# Mutating a nanobody against a plasmid stabilization protein

The target was a plasmid stabilization system protein from the Bacteroidota/Chlorobiota group.

Target sequence: MRKIILSKRASKRLEKLLEYLEFEWSFKVKNDFIKQLDKSLKRIQKYPESCEQTRFVKGLHMLVVTKQTSLFYQFDSETITIVTLFDNRMNPDTLKKETA

Starting nanobody, numbered sequentially along the chain: QVQLVETGGGLVQPGGSLRLSCTASGFTFSSKSMNWVRQAPGKGLEWLSGISSDGRYTYYADSVKGRFTISRDNAKNTLYLQMNSLQPDDTAVYFCAKNFIYFLAGQLIQLGKIWGQGTQVTVSS

The predicted pose of the binder on its target:
């Protein structure tokens, strides 16, 4: 089974997202997200090719975790690398910087 | 800037108790979830316990459930771990960590850094 690796950017964004969910919403909202994240990561461990590739970068796939959150990943025979993530509940200006 | 200082470790006999403290500075302690992890000689990090920012929710690894109790005092920027019924397998360096450590997709995923030097706990007869 492929190992999940988070890039520095993905790790920092996930940390900030979880802080945001717990502090600005609730522990329940954060916990529900973690459960969905776990399910989604297990799915791409099993079927890494199933998610569509992005138009922006060859070999970069998008995994929709929730209506609000998507992960972007690459994979090889041994690993799945989470390159970044976006969540639409965060500052729109942050999202614009990321897509520029 | 983030500083976490762990204290309270020491040598204890099997069955004994210790209370660890972690004093935090350089961030808004009351807005962050906190965790205890340990590293035994020659092994990787093991997550032990976590607590929500307001202290309402606590979590424990199966290996320590019922023996360890996590708590926090947000007014003193301090995290605690009460450890009871200590056994030789609990010998390790104990660290507190800011933010999240999760078991996801069959892996231990650590978000954030371990900032302290840790405190040594040795359980030996």
């Amino acid at each position: 089974m492929r190992k999940i690796i988070l890039s520095k950017r993905a790790s920092k964004r996930l940390e900030k997202l979880l802080e945001y969910l717990e502090f600005e919403w609730s522990f329940k909202v954060k916990n529900d997200f973690i459960k969905q994240l776990d399910k989604s990561l297990k799915r791409i461990q099993k079927y890494p090719e199933s998610c569509e590739q992005t138009r922006f970068v060859k070999g970069l796939h998008m995994l929709v975790v929730t209506k609000q959150t998507s992960l972007f990943y690459q994979f090889d025979s041994e690993t799945i690398t989470i390159v970044t993530l976006f969540d639409n509940r965060m500052n729109p200006d942050t999202l614009k910087k990321e897509t520029a | 800037q983030v500083q976490l200082v762990e204290t309270g470790g020491g040598l204890v006999q099997p069955g004994g108790s210790l209370r660890l403290s972690c004093t935090a500075s350089g961030f808004t302690f009351s807005s962050k979830s906190m965790n205890w992890v340990r590293q035994a000689p020659g092994k990787g990090l093991e997550w032990l316990s976590g607590i929500s920012s307001d202290g309402r929710y606590t979590y424990y690894a199966d290996s320590v459930k019922g023996r360890f109790t996590i708590s926090r005092d947000n007014a003193k920027n301090t995290l605690y771990l009460q450890m009871n019924s200590l056994q030789p397998d609990d010998t390790a360096v104990y660290f507190c960590a800011k933010n999240f450590i999760y078991f996801l997709a069959g892996q231990l995923i650590q978000l954030g850094k371990i900032w302290g030097q840790g405190t040594q706990v040795t359980v030996s007869s």

All structures and changes in binding described here came from computation, not experiment.

## K32Y/L104G/I109L

The nanobody's K32, in CDR1, formed a salt bridge with target E19, while L104 and I109 in CDR3 rested against target D38 and L6. Predicted affinity was lower for this mutant. It could not be placed reliably on the target, so its contacts were unknown, but removing a charge pair probably contributed.

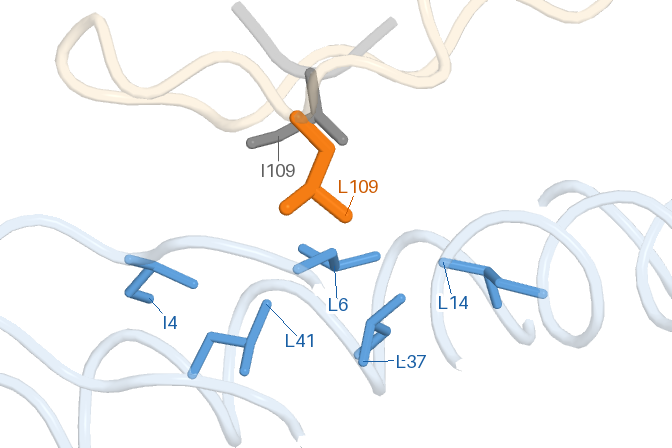
I109L near target I4, L6 and L41, with the old side chain gray, the new one orange and target residues blue. Here and below, any dashes link polar atoms that lie close in one sampled model; the description keeps to bonds found in a majority of the models.

## Y57D/A105L

Y57 in CDR2 lay against target F27. A105 in CDR3 touched target L41 and hydrogen-bonded through its backbone to D38 and Q45. Computed binding went down, and no dependable pose emerged. Aspartate may be a poor partner for an aromatic ring, or leucine too bulky so near the helix.

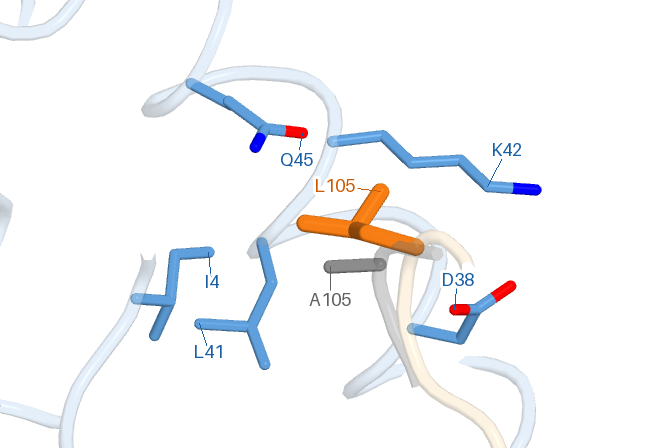
A105L beside target D38, L41, K42 and Q45.

## K32Y/F100Y/L104K

This mutant changed K32 and L104, the partners of target E19 and D38, along with CDR3's F100, which contacted target L18, E19 and K30. The result was a large predicted loss. With the binding geometry uncertain, the cause was unclear, although the charge that paired with E19 was again missing.

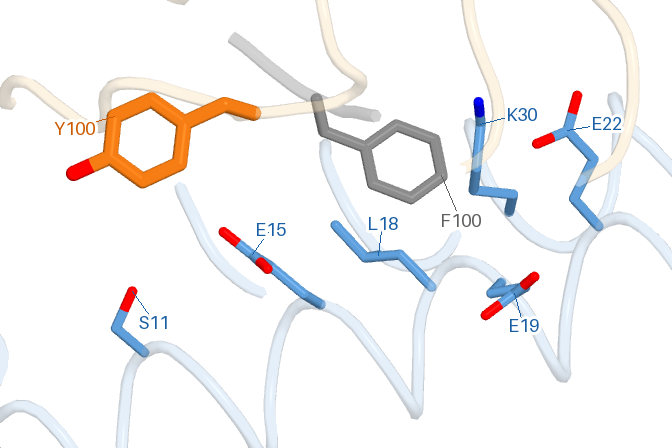
F100Y among target L18, E19, E22 and K30.

## N99G/L104G/I109L

In CDR3, N99 hydrogen-bonded to target E15 and E19, while L104 and I109 met target D38 and L6. Predicted affinity was much lower, leaving the starting design as the incumbent. The mutant had no trustworthy pose; two new glycines may have made the loop too flexible.

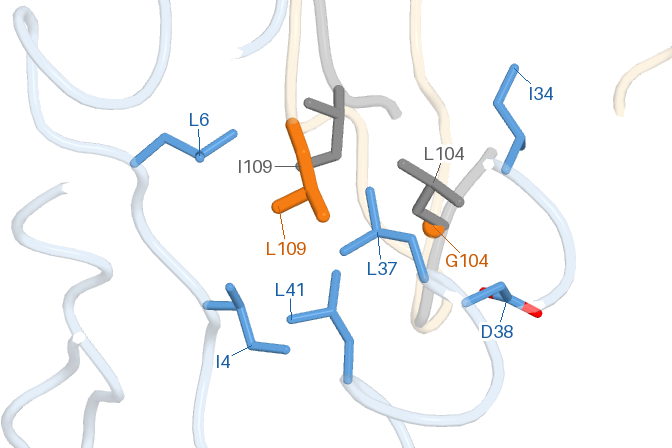
I109L and L104G with target L6, I34, D38 and L41.

## S53G/F103L

The backbone of S53 in CDR2 hydrogen-bonded to target E22, and F103 in CDR3 only grazed target D38. Computed binding went up, and this mutant became the incumbent. G53 and L103 made just marginal contact with those same partners, so the contacts did not explain the gain.

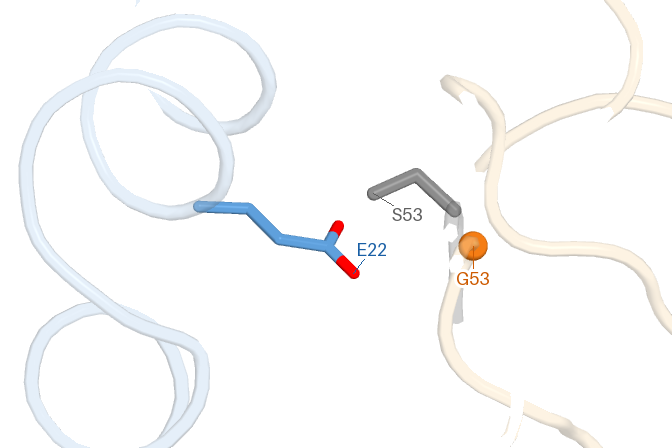
S53G next to target E22.

## S31R/L104P/A105S

S31 in CDR1 had no consistent partner. L104 leaned on target D38, while A105 touched target L41 and Q45 and made backbone hydrogen bonds to D38 and Q45. The mutant brought a large predicted gain, and all three mutations were carried forward.

The nanobody shifted on the target. R31 formed a salt bridge with target E19 and lay against F23, while P104 contacted target K35 and D38. S105 hydrogen-bonded to target D38 through both backbone and side chain, and touched K42. Elsewhere, K32 gained a salt bridge to target E15, N99 lost its hydrogen bonds, F100 left target L18, and D54 came near the like-charged target E22.

Arginine plausibly suited the acidic helix, proline may have stiffened CDR3, and serine supplied a small hydrogen-bond donor. Their individual contributions could not be separated.

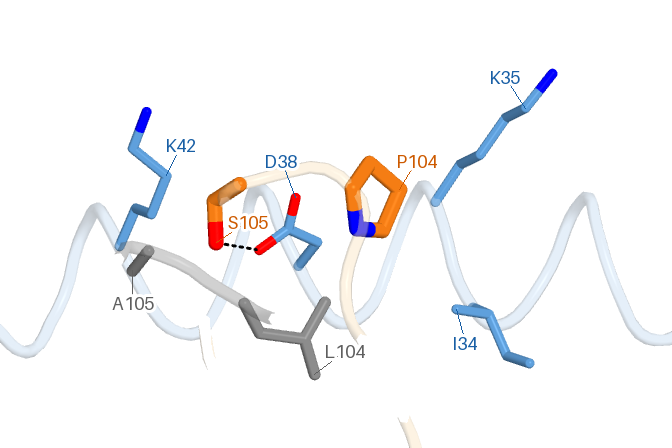
A105S and L104P near target K35, D38 and K42, with the earlier binder overlaid on the mutant's pose.

## K32N/L103R/P104D

In the incumbent, K32 bridged target E15 and E19, L103 touched target D38, and P104 met both K35 and D38. Computed binding went down sharply.

The new contacts looked attractive: R103 paired with target D38 and hydrogen-bonded to Q45, and D104 paired with target K42. However, D104 also put negative charge beside D38, and N32 scarcely reached E19. The new salt bridges apparently could not repay those costs.

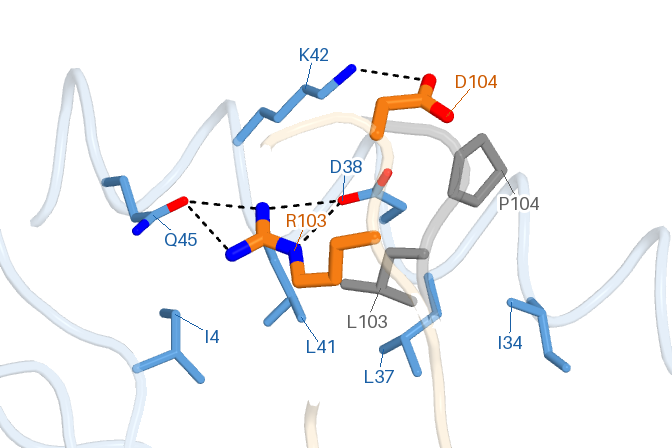
L103R and P104D with target D38, L41, K42 and Q45.

## G53S/F100I

G53 made a backbone hydrogen bond to target E22, whereas F100 no longer had a persistent contact. Predicted affinity was essentially unchanged, and the incumbent stayed. S53 added a hydrogen bond to E22 and touched target F23, but the nanobody's S33 lost its own bond to E22, perhaps an even trade. I100 also lacked a steady partner.

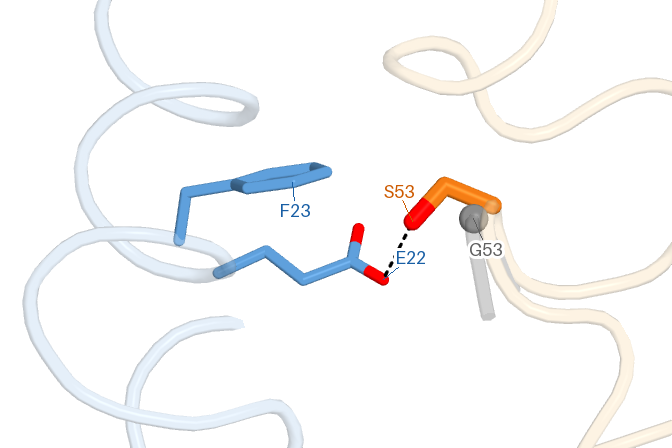
G53S beside target E22 and F23.

## K32H/P104K

These mutations replaced the lysine paired with target E15 and E19 and the proline lying against target K35 and D38. A large predicted loss followed. H32 still touched E19 but formed neither salt bridge, and neighboring R31 lost its bridge too. K104 made only a backbone hydrogen bond to D38. Histidine, being mostly uncharged, was probably a poor substitute opposite two glutamates.

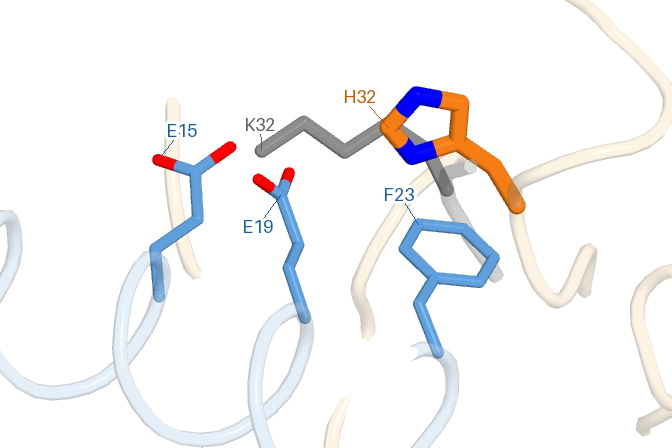
K32H with target E15, E19 and F23.

## S52K/G53K

In CDR2, S52 sat against target F27, and the G53 backbone bonded to target E22. With two lysines here, predicted affinity was far lower. K52 kept the F27 contact and K53 formed a salt bridge with E22, but the nanobody's R31 and K32 both lost contacts with target E19. The long side chains may have pushed CDR1 out of position.

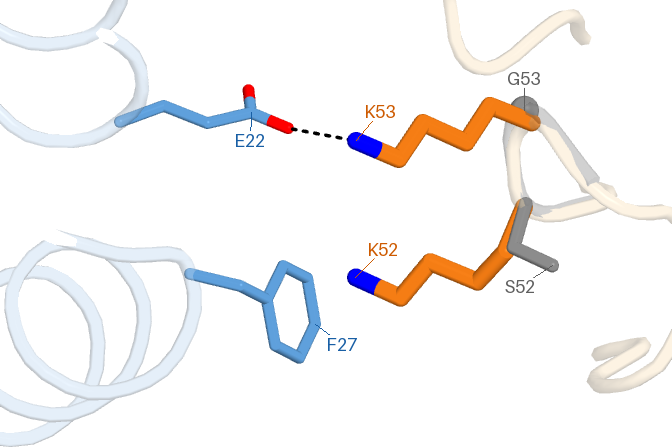
S52K and G53K near target E22 and F27, with the earlier binder overlaid on the mutant's pose.

## S52R/P104K/S105R

S52 contacted target F27, P104 met target K35 and D38, and S105 hydrogen-bonded to D38 while touching K42. Computed binding fell steeply, and the mutant's placement was unresolved. Three long, positive side chains may have crowded the interface or been repelled by the target's lysines.

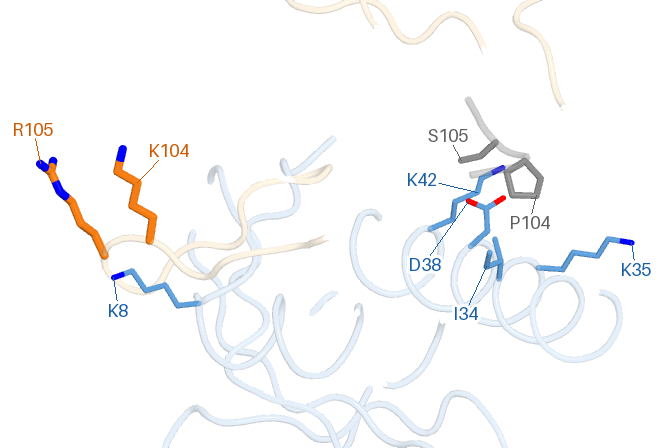
S105R and P104K near target K35, D38 and K42, with the mutant overlaid on the earlier pose.

## N99G/L111F

N99 had no regular partner in the incumbent. L111, further along CDR3, lay against target S11, L14 and E15, with a backbone hydrogen bond to S11. This pair gave a predicted gain and became the new incumbent.

F111 touched the same three residues, without that hydrogen bond, and also reached target L18. The nanobody's I109 picked up target L41, though a few contacts elsewhere disappeared. The larger ring probably covered the helix's leucines better, but G99, despite making no steady contact, could have helped by altering the loop.

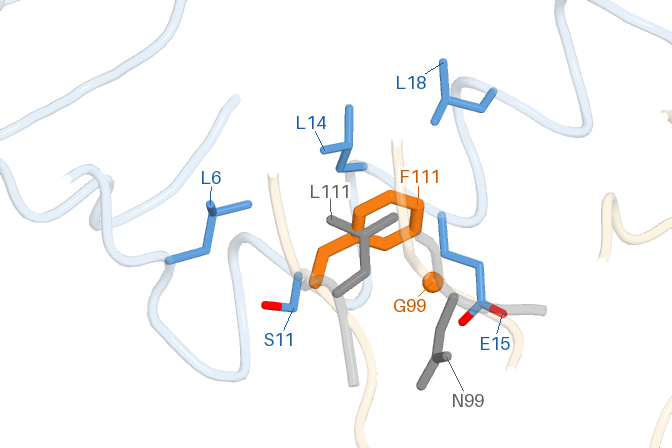
L111F and N99G with target S11, L14, E15 and L18.

## S33D/Y57I/I101Y

S33 in CDR1 brushed target K30, Y57 rested on target F27, and I101 in CDR3 contacted target L18 and I34. Predicted affinity was much lower, with no reliable pose to inspect. Tyrosine may have been too large or polar for I101's hydrophobic site, and losing the ring at 57 could have added to the cost.

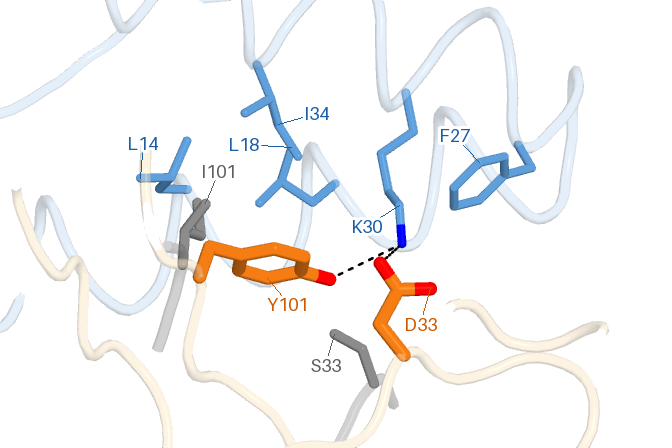
I101Y and S33D near target L18, F27, K30 and I34.

## P104G/F111L

P104 touched target D38, and F111 spanned target S11, L14, E15 and L18. Replacing both produced a large predicted loss. G104 hardly met D38, and L111 fell short of L18. The nanobody also lost I109's contact with target L41 and a salt bridge from R31 to target E24. A looser loop and reduced hydrophobic coverage were both plausible causes.

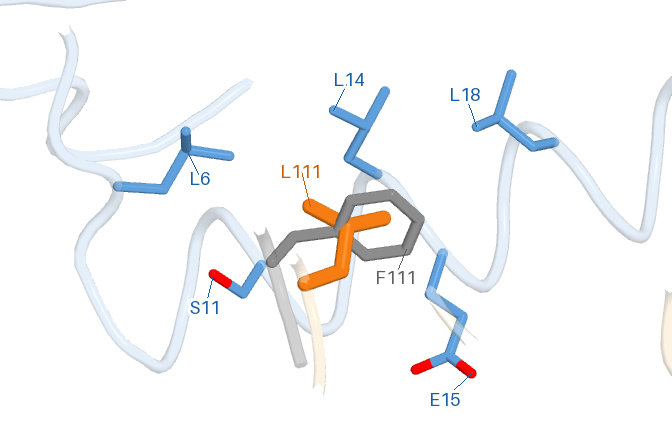
F111L beside target S11, L14, E15 and L18.

## Y57V/I101W/Q107N

Y57 met target F27, I101 lay against target L18 and I34, and Q107 in CDR3 hydrogen-bonded to target Q45. Computed binding went far down, and the complex could not be modelled with confidence. Tryptophan may have overfilled its site, while the shorter valine and asparagine may have missed their partners.

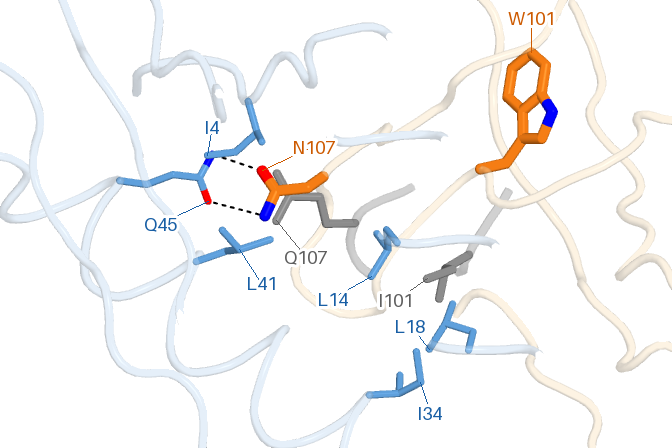
Q107N and I101W with target L18, I34 and Q45.

## P104T/S105D/Q107P

This stretch of CDR3 engaged one helix: P104 touched target D38, S105 bonded to D38 and contacted K42, and Q107 bonded to Q45. The predicted loss was large, and no convincing pose was found. Aspartate at 105 would likely repel D38, and relocating the proline could have distorted the loop.

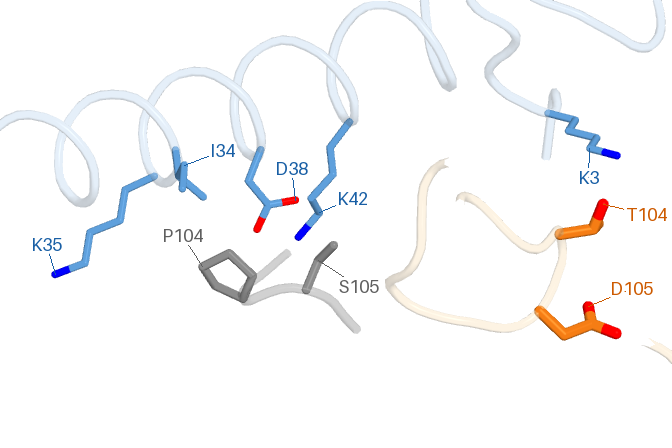
P104T and S105D near target K35, D38 and K42, with the mutant overlaid on the earlier pose.

## The final design and what the predictions favor

The best design carried S31R/S53G/N99G/F103L/L104P/A105S/L111F, and its predicted affinity was far higher than the starting nanobody's.

Final sequence: QVQLVETGGGLVQPGGSLRLSCTASGFTFSRKSMNWVRQAPGKGLEWLSGISGDGRYTYYADSVKGRFTISRDNAKNTLYLQMNSLQPDDTAVYFCAKGFIYLPSGQLIQFGKIWGQGTQVTVSS

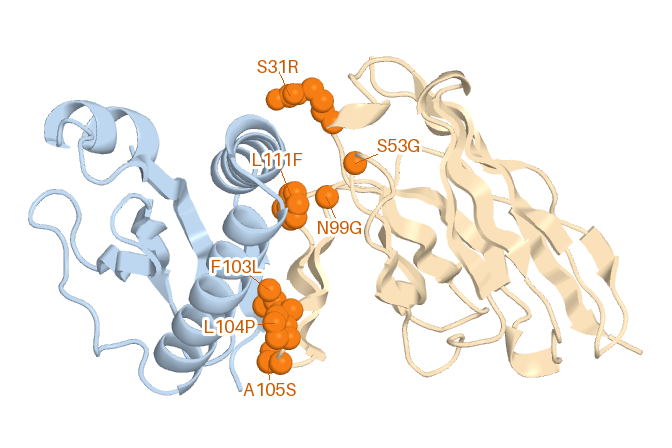
The final complex, with the target pale blue, the nanobody pale orange and side chains that differ from the start as orange spheres.

Because mutations always came in groups, preferences at single positions remain inferences. Opposite the target's acidic E15, E19 and E24, the predictions favor positive side chains: R31 and K32, supported by K98. Every mutant that replaced K32 had lower predicted affinity.

On the hydrophobic surface, they favor matching size to site: aromatic F111 over target L14 and L18, aliphatic I101 against L18 and I34, I109 against I4 and L41, and the rings of Y57 and Y59 on F27. Along the target helix from D38 to Q45, they favor a rigid P104 beside L103, with neutral S105 and Q107 supplying hydrogen bonds. Near target E22, a small residue at 53 appears sufficient.

The predictions argue against long, positive side chains at nanobody positions 52 and 53, large aromatics at 101, bulky or charged residues at 105, and replacing Y57 or P104. They also discourage adding a salt bridge elsewhere at the expense of CDR1's hold on the acidic helix.